Designing a nanobody against RecX

The target is the regulatory protein RecX from Actinomycetota: MLTHLKARGVEDQVANATIFRLQEAGLVNDLEFAKAWTESRHNHKKISKRVIATELRQKGVEQEQILEALETIDDGAEYQSAFSLAMKKYATMSRLESDVQIRRIQSLLQRKGFAFPVITQVIRDLGIGTEFND

The starting nanobody, numbered sequentially along its chain rather than by an antibody scheme: QVQLVESGGALVQPGGSLRLSCAASGFTISDKLLRWYRQAPGKEREWVAGMSTTRGTKSYEDSVKGRFTISRDDARNTVYLQMNSLKPEDTAVYYCNVPRGREYWGQGTQVTVSS

Modelled complex:
């Protein structure tokens, strides 16, 4: 059912609201809800595991089910999400100084809940402020 | 001298495919962030695709996801953009770019998608 909603091209906001209403009506169990919420938030909004966990807890999901749902996002997928957000942001800032570019990217990724090691690696992989040594 | 030279642009019909190349000289691309941009007539230059050299991570603008693929050949010091299922909206001059210290740009290659 939840996969069906996404397959029918339902907008992210509508899909999220529908997922929540199904859980409230008892049509999906908490684990199914948590997995669907996690997929929607991570794949569409690039929200980190940490923020998704907070959202699920606020909606009454127990910690064990939260952890199981979040295991569907491996470390590579989380890095990929952070990198994609950062690359898109960096592309809009070509006229800014490197330190400003770094700070704005850090702020974006911090607001999305990514951990400091992930943020640091993303900035390193973008190469902001480094000179060529060729 | 650092130089980027794009090639492979052509006139193609909707639904067609093209492969763009960007040959780099004066530096090695293997440890650089690599990007493709495009600029349609009367529009601002927009980012299309990027690739990290550290992990090979690729990222795309939403309208080209699933249709375009960035890649590289370190032995030829060349970056590629494979463009499939081309649409009239993809008509633009395409540029490759390396944004370390100074930004380096090529002169661009024209892609035209038209019946």
């Amino acid at each position: 059912m939840l996969t069906h909603l996404k397959a029918r091209g339902v907008e992210d906001q509508v899909a999220n609201a529908t997922i929540f209403r199904l859980q409230e009506a008892g049509l999906v169990n908490d684990l199914e809800f948590a997995k669907a919420w996690t997929e929607s938030r991570h794949n569409h909004k690039k929200i980190s595991k940490r923020v998704i966990a907070t959202e699920l807890r606020q909606k009454g999901v127990e910690q064990e089910q939260i952890l199981e749902a979040l295991e569907t996002i491996d470390d590579g997928a989380e890095y990929q999400s952070a990198f994609s957000l950062a690359m898109k942001k960096y592309a809009t800032m070509s006229r800014l100084e490197s330190d400003v570019q770094i700070r704005r990217i850090q702020s974006l990724l911090q607001r999305k809940g990514f951990a400091f090691p992930v943020i640091t690696q993303v900035i390193r992989d973008l190469g902001i402020g480094t000179e060529f040594n060729d | 001298q650092v130089q980027l030279v794009e090639s492979g642009g052509a006139l193609v019909q909707p639904g067609g495919s093209l492969r763009l190349s960007c040959a780099a000289s004066g530096f090695t691309i293997s440890d650089k962030l690599l990007r493709w941009y495009r600029q349609a007539p009367g529009k601002e230059r927009e980012w299309v695709a990027g690739m990290s050299t550290t992990r090979g991570t690729k990222s795309y603008e939403d309208s080209v996801k699933g249709r375009f693929t960035i890649s590289r050949d370190d032995a030829r010091n060349t970056v590629y953009l494979q463009m499939n299922s081309l649409k009239p909206e993809d008509t633009a001059v395409y540029y490759c770019n390396v944004p370390r210290g100074r930004e380096y740009w090529g002169q661009g290659t024209q892609v035209t998608v038209s019946s």

All structures and effects on binding described here are computed predictions, not measurements.

1. The swap P99->V in the binder's CDR3 is predicted to be beneficial. Proline lies against target Y90 and hydrogen-bonds to it through the backbone, whereas valine only grazes target Y90 and F132. Elsewhere, binder S52 gains a hydrogen bond to target D125, binder R55 loses its salt bridge to that aspartate, and binder K65 moves away from the like-charged target K46. These mixed changes do not clearly explain the gain. The mutant becomes the parent, the design on which further swaps are made.

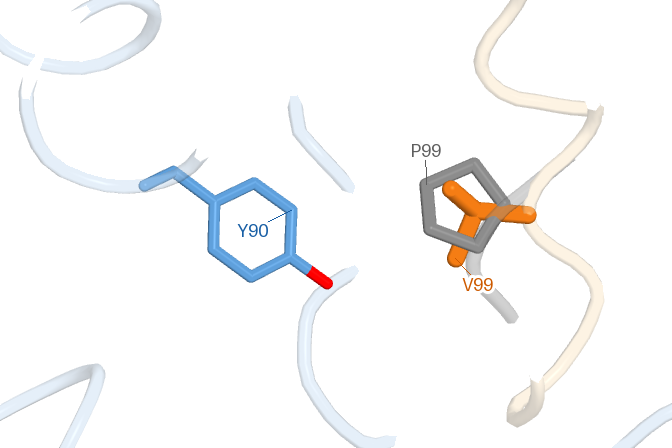
P99->V beside target Y90, with the old side chain in gray, the new one in orange and the target in blue. These views use one predicted model apiece and draw its polar contacts as dashes; the discussion ignores those that don't recur across predictions.

2. With R55->N in CDR2, computed binding goes down. Arginine rests against target Y79 and D125. The shorter asparagine hydrogen-bonds to both instead, while binder S52 loses its bond to D125. New hydrogen bonds need not be a net gain, since polar groups must give up water to form them. The parent stays.

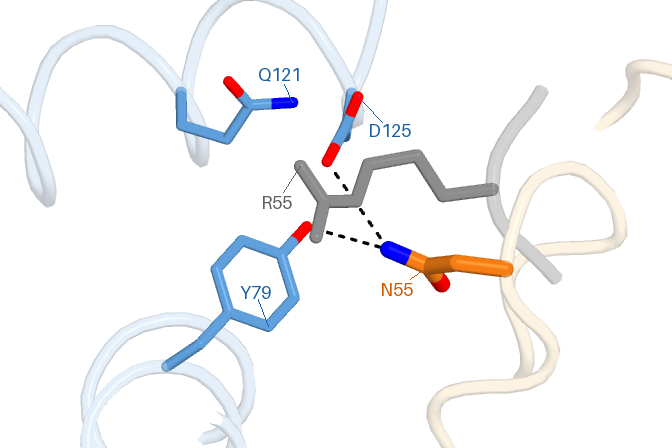
R55->N with target Y79, Q121 and D125.

3. R100->L in CDR3 is predicted to be strongly deleterious. Arginine lies against target F132 and D134 and forms a salt bridge with the latter. The mutant cannot be placed reliably on the target, so its contacts are unknown. Leucine is shorter and uncharged, which suggests that this target loop favors arginine's reach, its charge or both. R100 is retained.

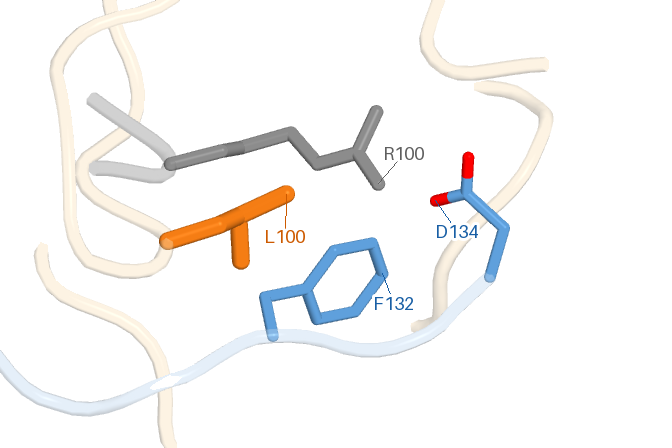
R100->L with target F132 and D134.

4. L33->P in CDR1 is predicted to diminish binding sharply. Leucine sits against a hydrophobic patch made of target M87, Y90 and L126, and proline reaches only L126. Binder R35 picks up contact with Y90, but the bond from binder S52 to target D125 is lost. Proline probably covers the patch poorly and may also distort the backbone, so the parent keeps leucine.

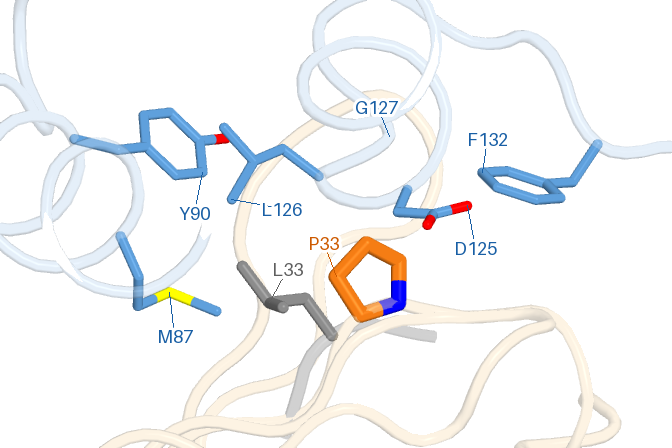
L33->P with target residues including M87, Y90 and L126.

5. Together, K32->R in CDR1 and S59->T in CDR2 lower computed binding. Lysine contacts target F132, while arginine merely brushes target D134. Threonine reproduces serine's contacts with target F83, S84 and M87, including the hydrogen bond to S84. The bond from binder S52 to target D125 again disappears. The cost could come from losing F132 or from fitting in threonine's extra methyl group; this mutant cannot separate the two. Neither swap is kept.

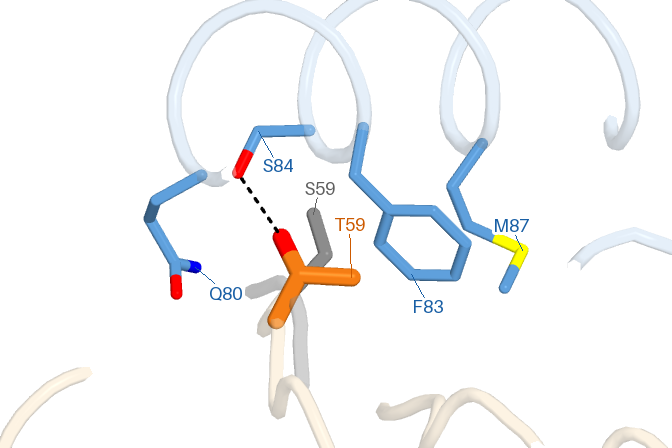
S59->T with target Q80, F83, S84 and M87.

6. Computed binding goes up with D31->G in CDR1. Neither residue has a lasting contact with the target, but binder R100 now lies against target T130 and hydrogen-bonds to it. The effect is presumably indirect: glycine allows more backbone conformations, and the swap removes a negative charge. This mutant is the new parent.

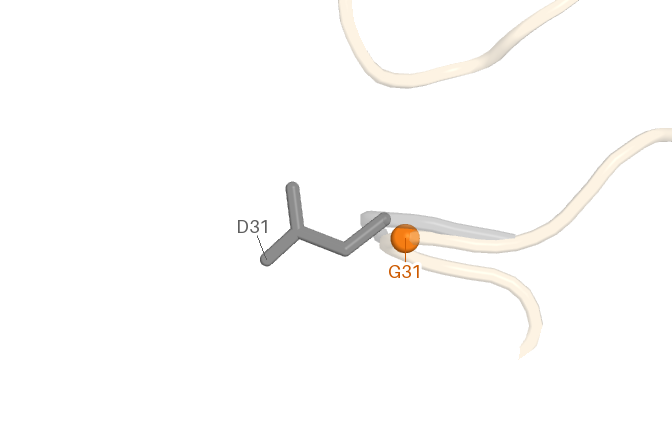
D31->G, with no target residue close enough to be drawn.

7. The CDR2 pair T57->W and K58->T is predicted to be neutral. Threonine 57 touches target F83 and hydrogen-bonds to target D125; tryptophan gives up that bond and spreads across target G76, Y79, Q80 and F83. Binder position 58 keeps its backbone hydrogen bond to target Q80. Around D125, binder R55 gains a salt bridge, T54 loses a hydrogen bond and S52 shifts its bond to the target backbone. Binder R55 also leaves target Y79. The broader aromatic contact may be offset by these losses, and the parent is unchanged.

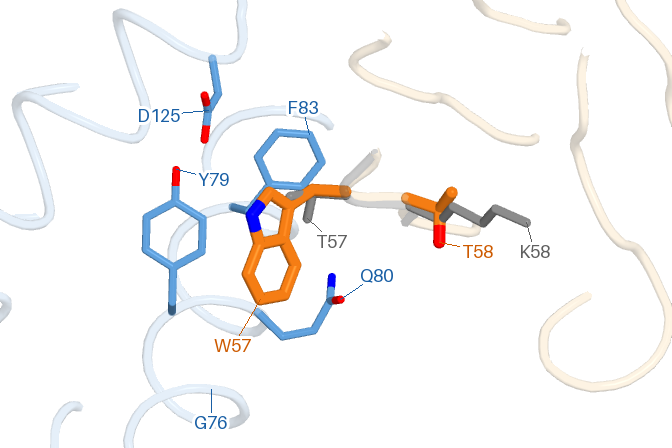
T57->W and K58->T with target G76, Y79, Q80, F83 and D125.

8. T28->I in CDR1 leaves computed binding about where it was. Neither side chain touches the target consistently, so the added hydrophobic surface apparently has nothing to bury itself against. The swap is not carried forward.

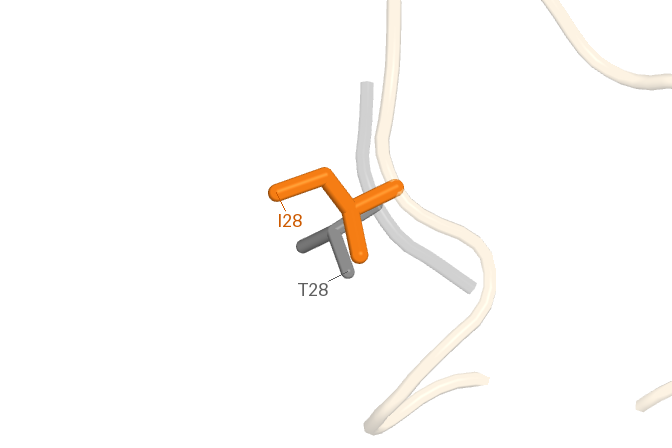
T28->I, with no target residue within drawing distance.

9. Combining L33->V with K58->T is predicted to be deleterious. Leucine's contacts with target M87, Y90 and L126 give way to valine's with F83, M87 and D125, while the backbone bond from binder position 58 to target Q80 persists. Binder F27, K32 and Y104 gain contact with target F132, but binder S52 and T54 lose their hydrogen bonds to D125. This rearrangement may account for the decline, although neither swap is tested alone. The parent stands.

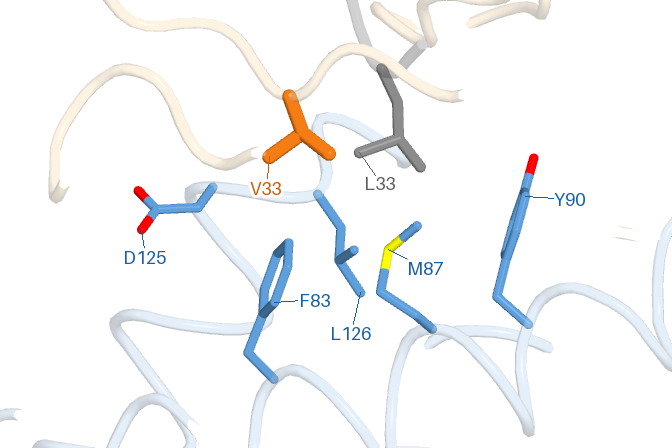
L33->V with target F83, M87, Y90, D125 and L126.

10. Two conservative CDR1 swaps, L33->I and R35->K, are predicted to diminish binding. Isoleucine keeps target M87 and L126 but misses Y90, and lysine touches M87 as arginine does. Binder S52, R55 and T57 each lose an interaction with target D125. Isoleucine branches closer to the backbone than leucine, so shape may matter here, but the lysine could equally be responsible. Both swaps are dropped.

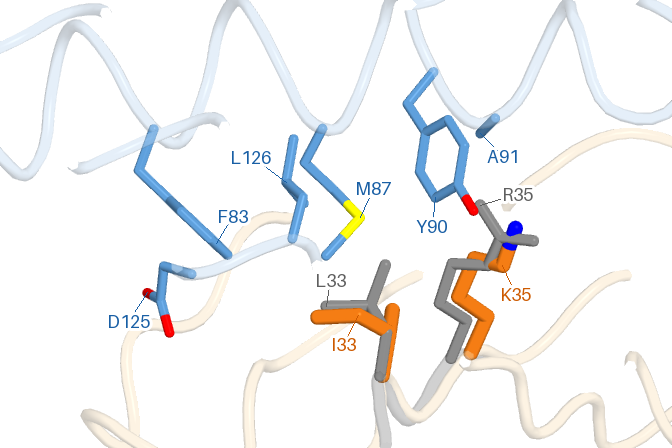
L33->I and R35->K with target residues including M87, Y90 and L126.

11. R55->G with T57->W in CDR2 is predicted to boost binding. Glycine gives up arginine's contacts with target Y79, Q121 and D125, including a backbone hydrogen bond to D125. Tryptophan again extends the reach of position 57 from target F83 to G76, Y79 and Q80, at the cost of threonine's bond to D125. Binder S52 and T54 also lose their bonds to D125, but binder T53 now makes hydrogen bonds to its backbone. Since tryptophan with K58->T is neutral in mutant 7, glycine plausibly gives the ring room or lets the loop settle, though neither swap can be credited alone. Both enter the parent.

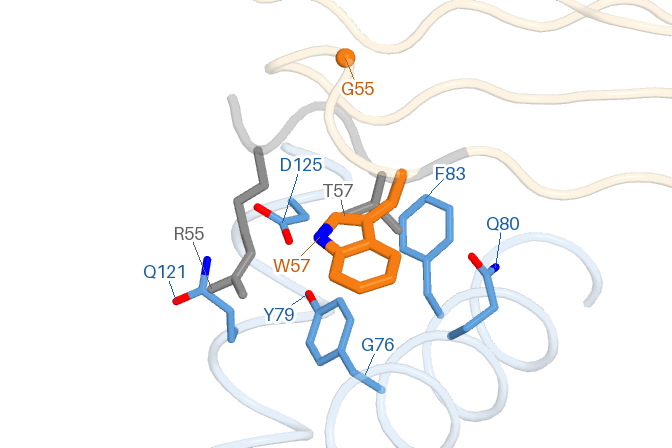
R55->G and T57->W with target G76, Y79, Q80, F83, Q121 and D125.

12. Computed binding goes down steeply with S59->G in CDR2 and E103->Q in CDR3. In the parent, serine nestles against target F83, S84 and M87 and hydrogen-bonds to S84, while glutamate only skims target S94. No dependable binding arrangement emerges for the mutant. Removing the well-connected serine side chain is the likelier cause, but the lost charge may contribute. The parent is retained.

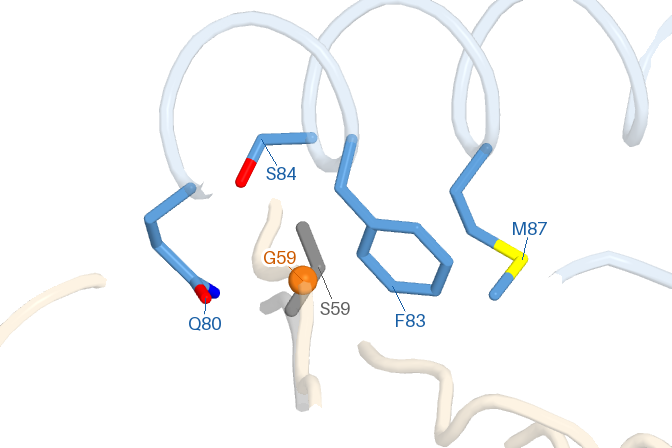
S59->G with target Q80, F83, S84 and M87.

13. On the present parent, L33->V with K58->T is predicted to be neutral. Valine holds target M87 and L126 but loses Y90, and position 58 keeps its backbone bond to target Q80. Binder V99 takes up Y90, binder R35 and T53 gain target A91 and L126 respectively, and binder W57 slips off target G76. The same pair is deleterious in mutant 9, so its effect depends on the surrounding sequence; here the neighbors may compensate for the smaller side chain. The swaps are not adopted.

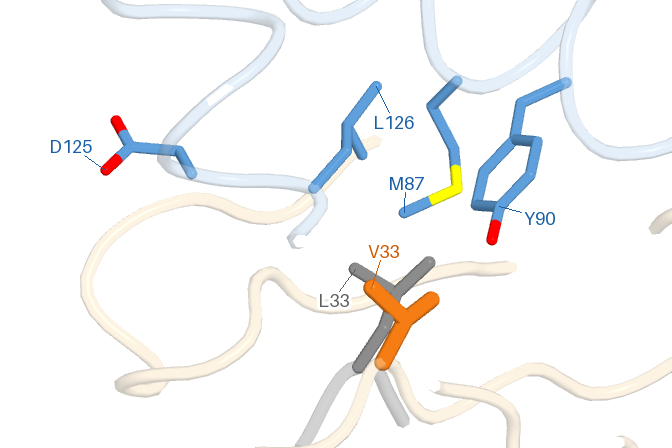
L33->V with target M87, Y90, D125 and L126.

14. T28->I with K58->T makes little difference to computed binding. In this parent, threonine 28 has a backbone hydrogen bond to target D134, whereas isoleucine makes only glancing contact with target F132 and D134. The bond from position 58 to target Q80 survives again, as expected for one that uses the backbone. The parent remains as it is.

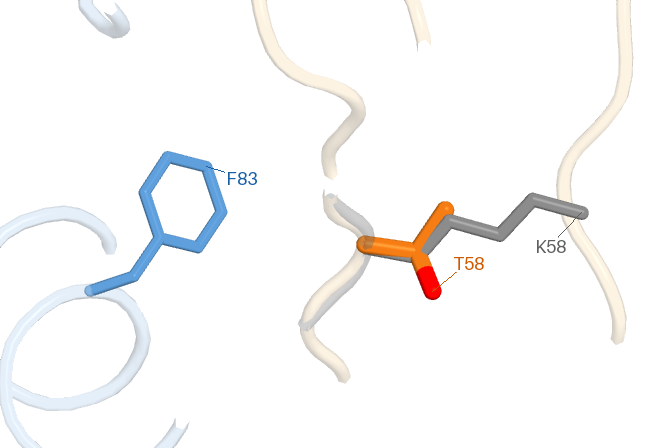
K58->T near target F83.

15. G50->K in CDR2 is predicted to be highly deleterious. Glycine sits just within reach of target M87, and the mutant yields no trustworthy complex. A long, charged side chain probably finds neither space nor a charge partner beside this methionine. Glycine stays.

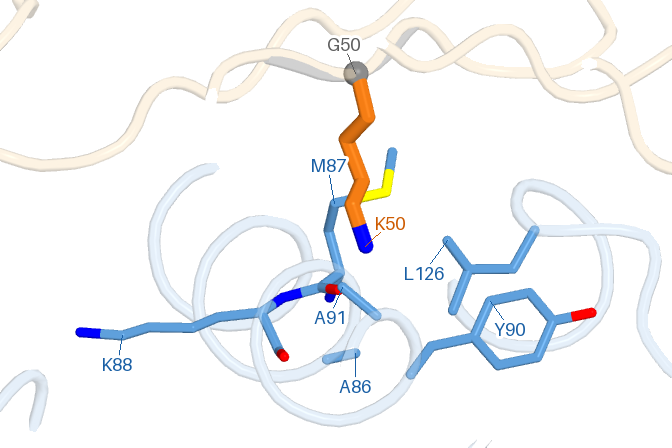
G50->K laid onto the parent's pose, with target A86, M87, K88, Y90, A91 and L126.

16. S59->F in CDR2 is predicted to diminish binding severely. Serine fits against target F83, S84 and M87, but with phenylalanine the binder has no well-defined position. The ring cannot hydrogen-bond to S84 and is probably too large for the site. Along with mutants 5 and 12, this suggests a close fit around serine, although only this mutant changes position 59 alone. The swap is discarded.

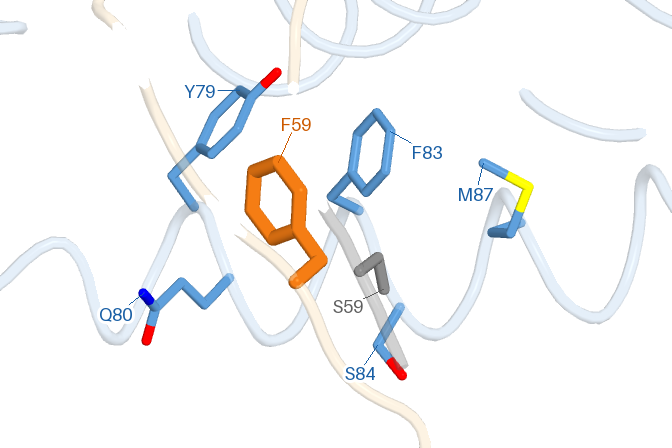
S59->F with target Y79, Q80, F83, S84 and M87.

The best design is mutant 11, which carries D31->G, R55->G, T57->W and P99->V. It is predicted to bind far better than the starting nanobody, though its modelled interface is only moderately certain.

Its sequence is: QVQLVESGGALVQPGGSLRLSCAASGFTISGKLLRWYRQAPGKEREWVAGMSTTGGWKSYEDSVKGRFTISRDDARNTVYLQMNSLKPEDTAVYYCNVVRGREYWGQGTQVTVSS

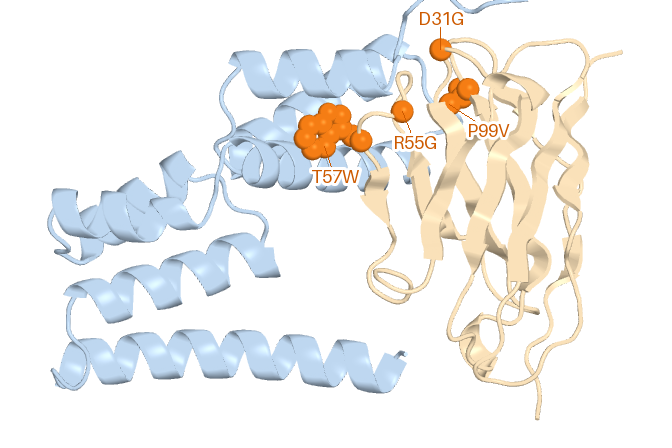
The final complex, with the target in pale blue, the binder in pale orange and the side chains that differ from the start as orange spheres.

The predictions favor a binder that covers the target's helical surface around F83, M87, Y90 and L126 with closely fitting side chains. Leucine suits binder position 33 against target M87, Y90 and L126, with binder R35, Y37 and W47 covering M87, K88 and A91 between them. Binder position 59 favors serine, small and able to hydrogen-bond to target S84, and position 50 is best left as glycine. Tryptophan at 57, paired with glycine at 55, spans target G76, Y79, Q80 and F83, while binder T53 bonds to the backbone of target D125. Position 58 contributes through its backbone bond to target Q80.

At the target's C-terminal loop, the predictions favor arginine at binder position 100, against G127, T130 and F132. They also favor glycine at binder position 31 and valine at 99, for reasons that direct contacts leave unclear. They argue against proline at 33, lysine at 50, a bulky ring at 59 and leucine in place of R100.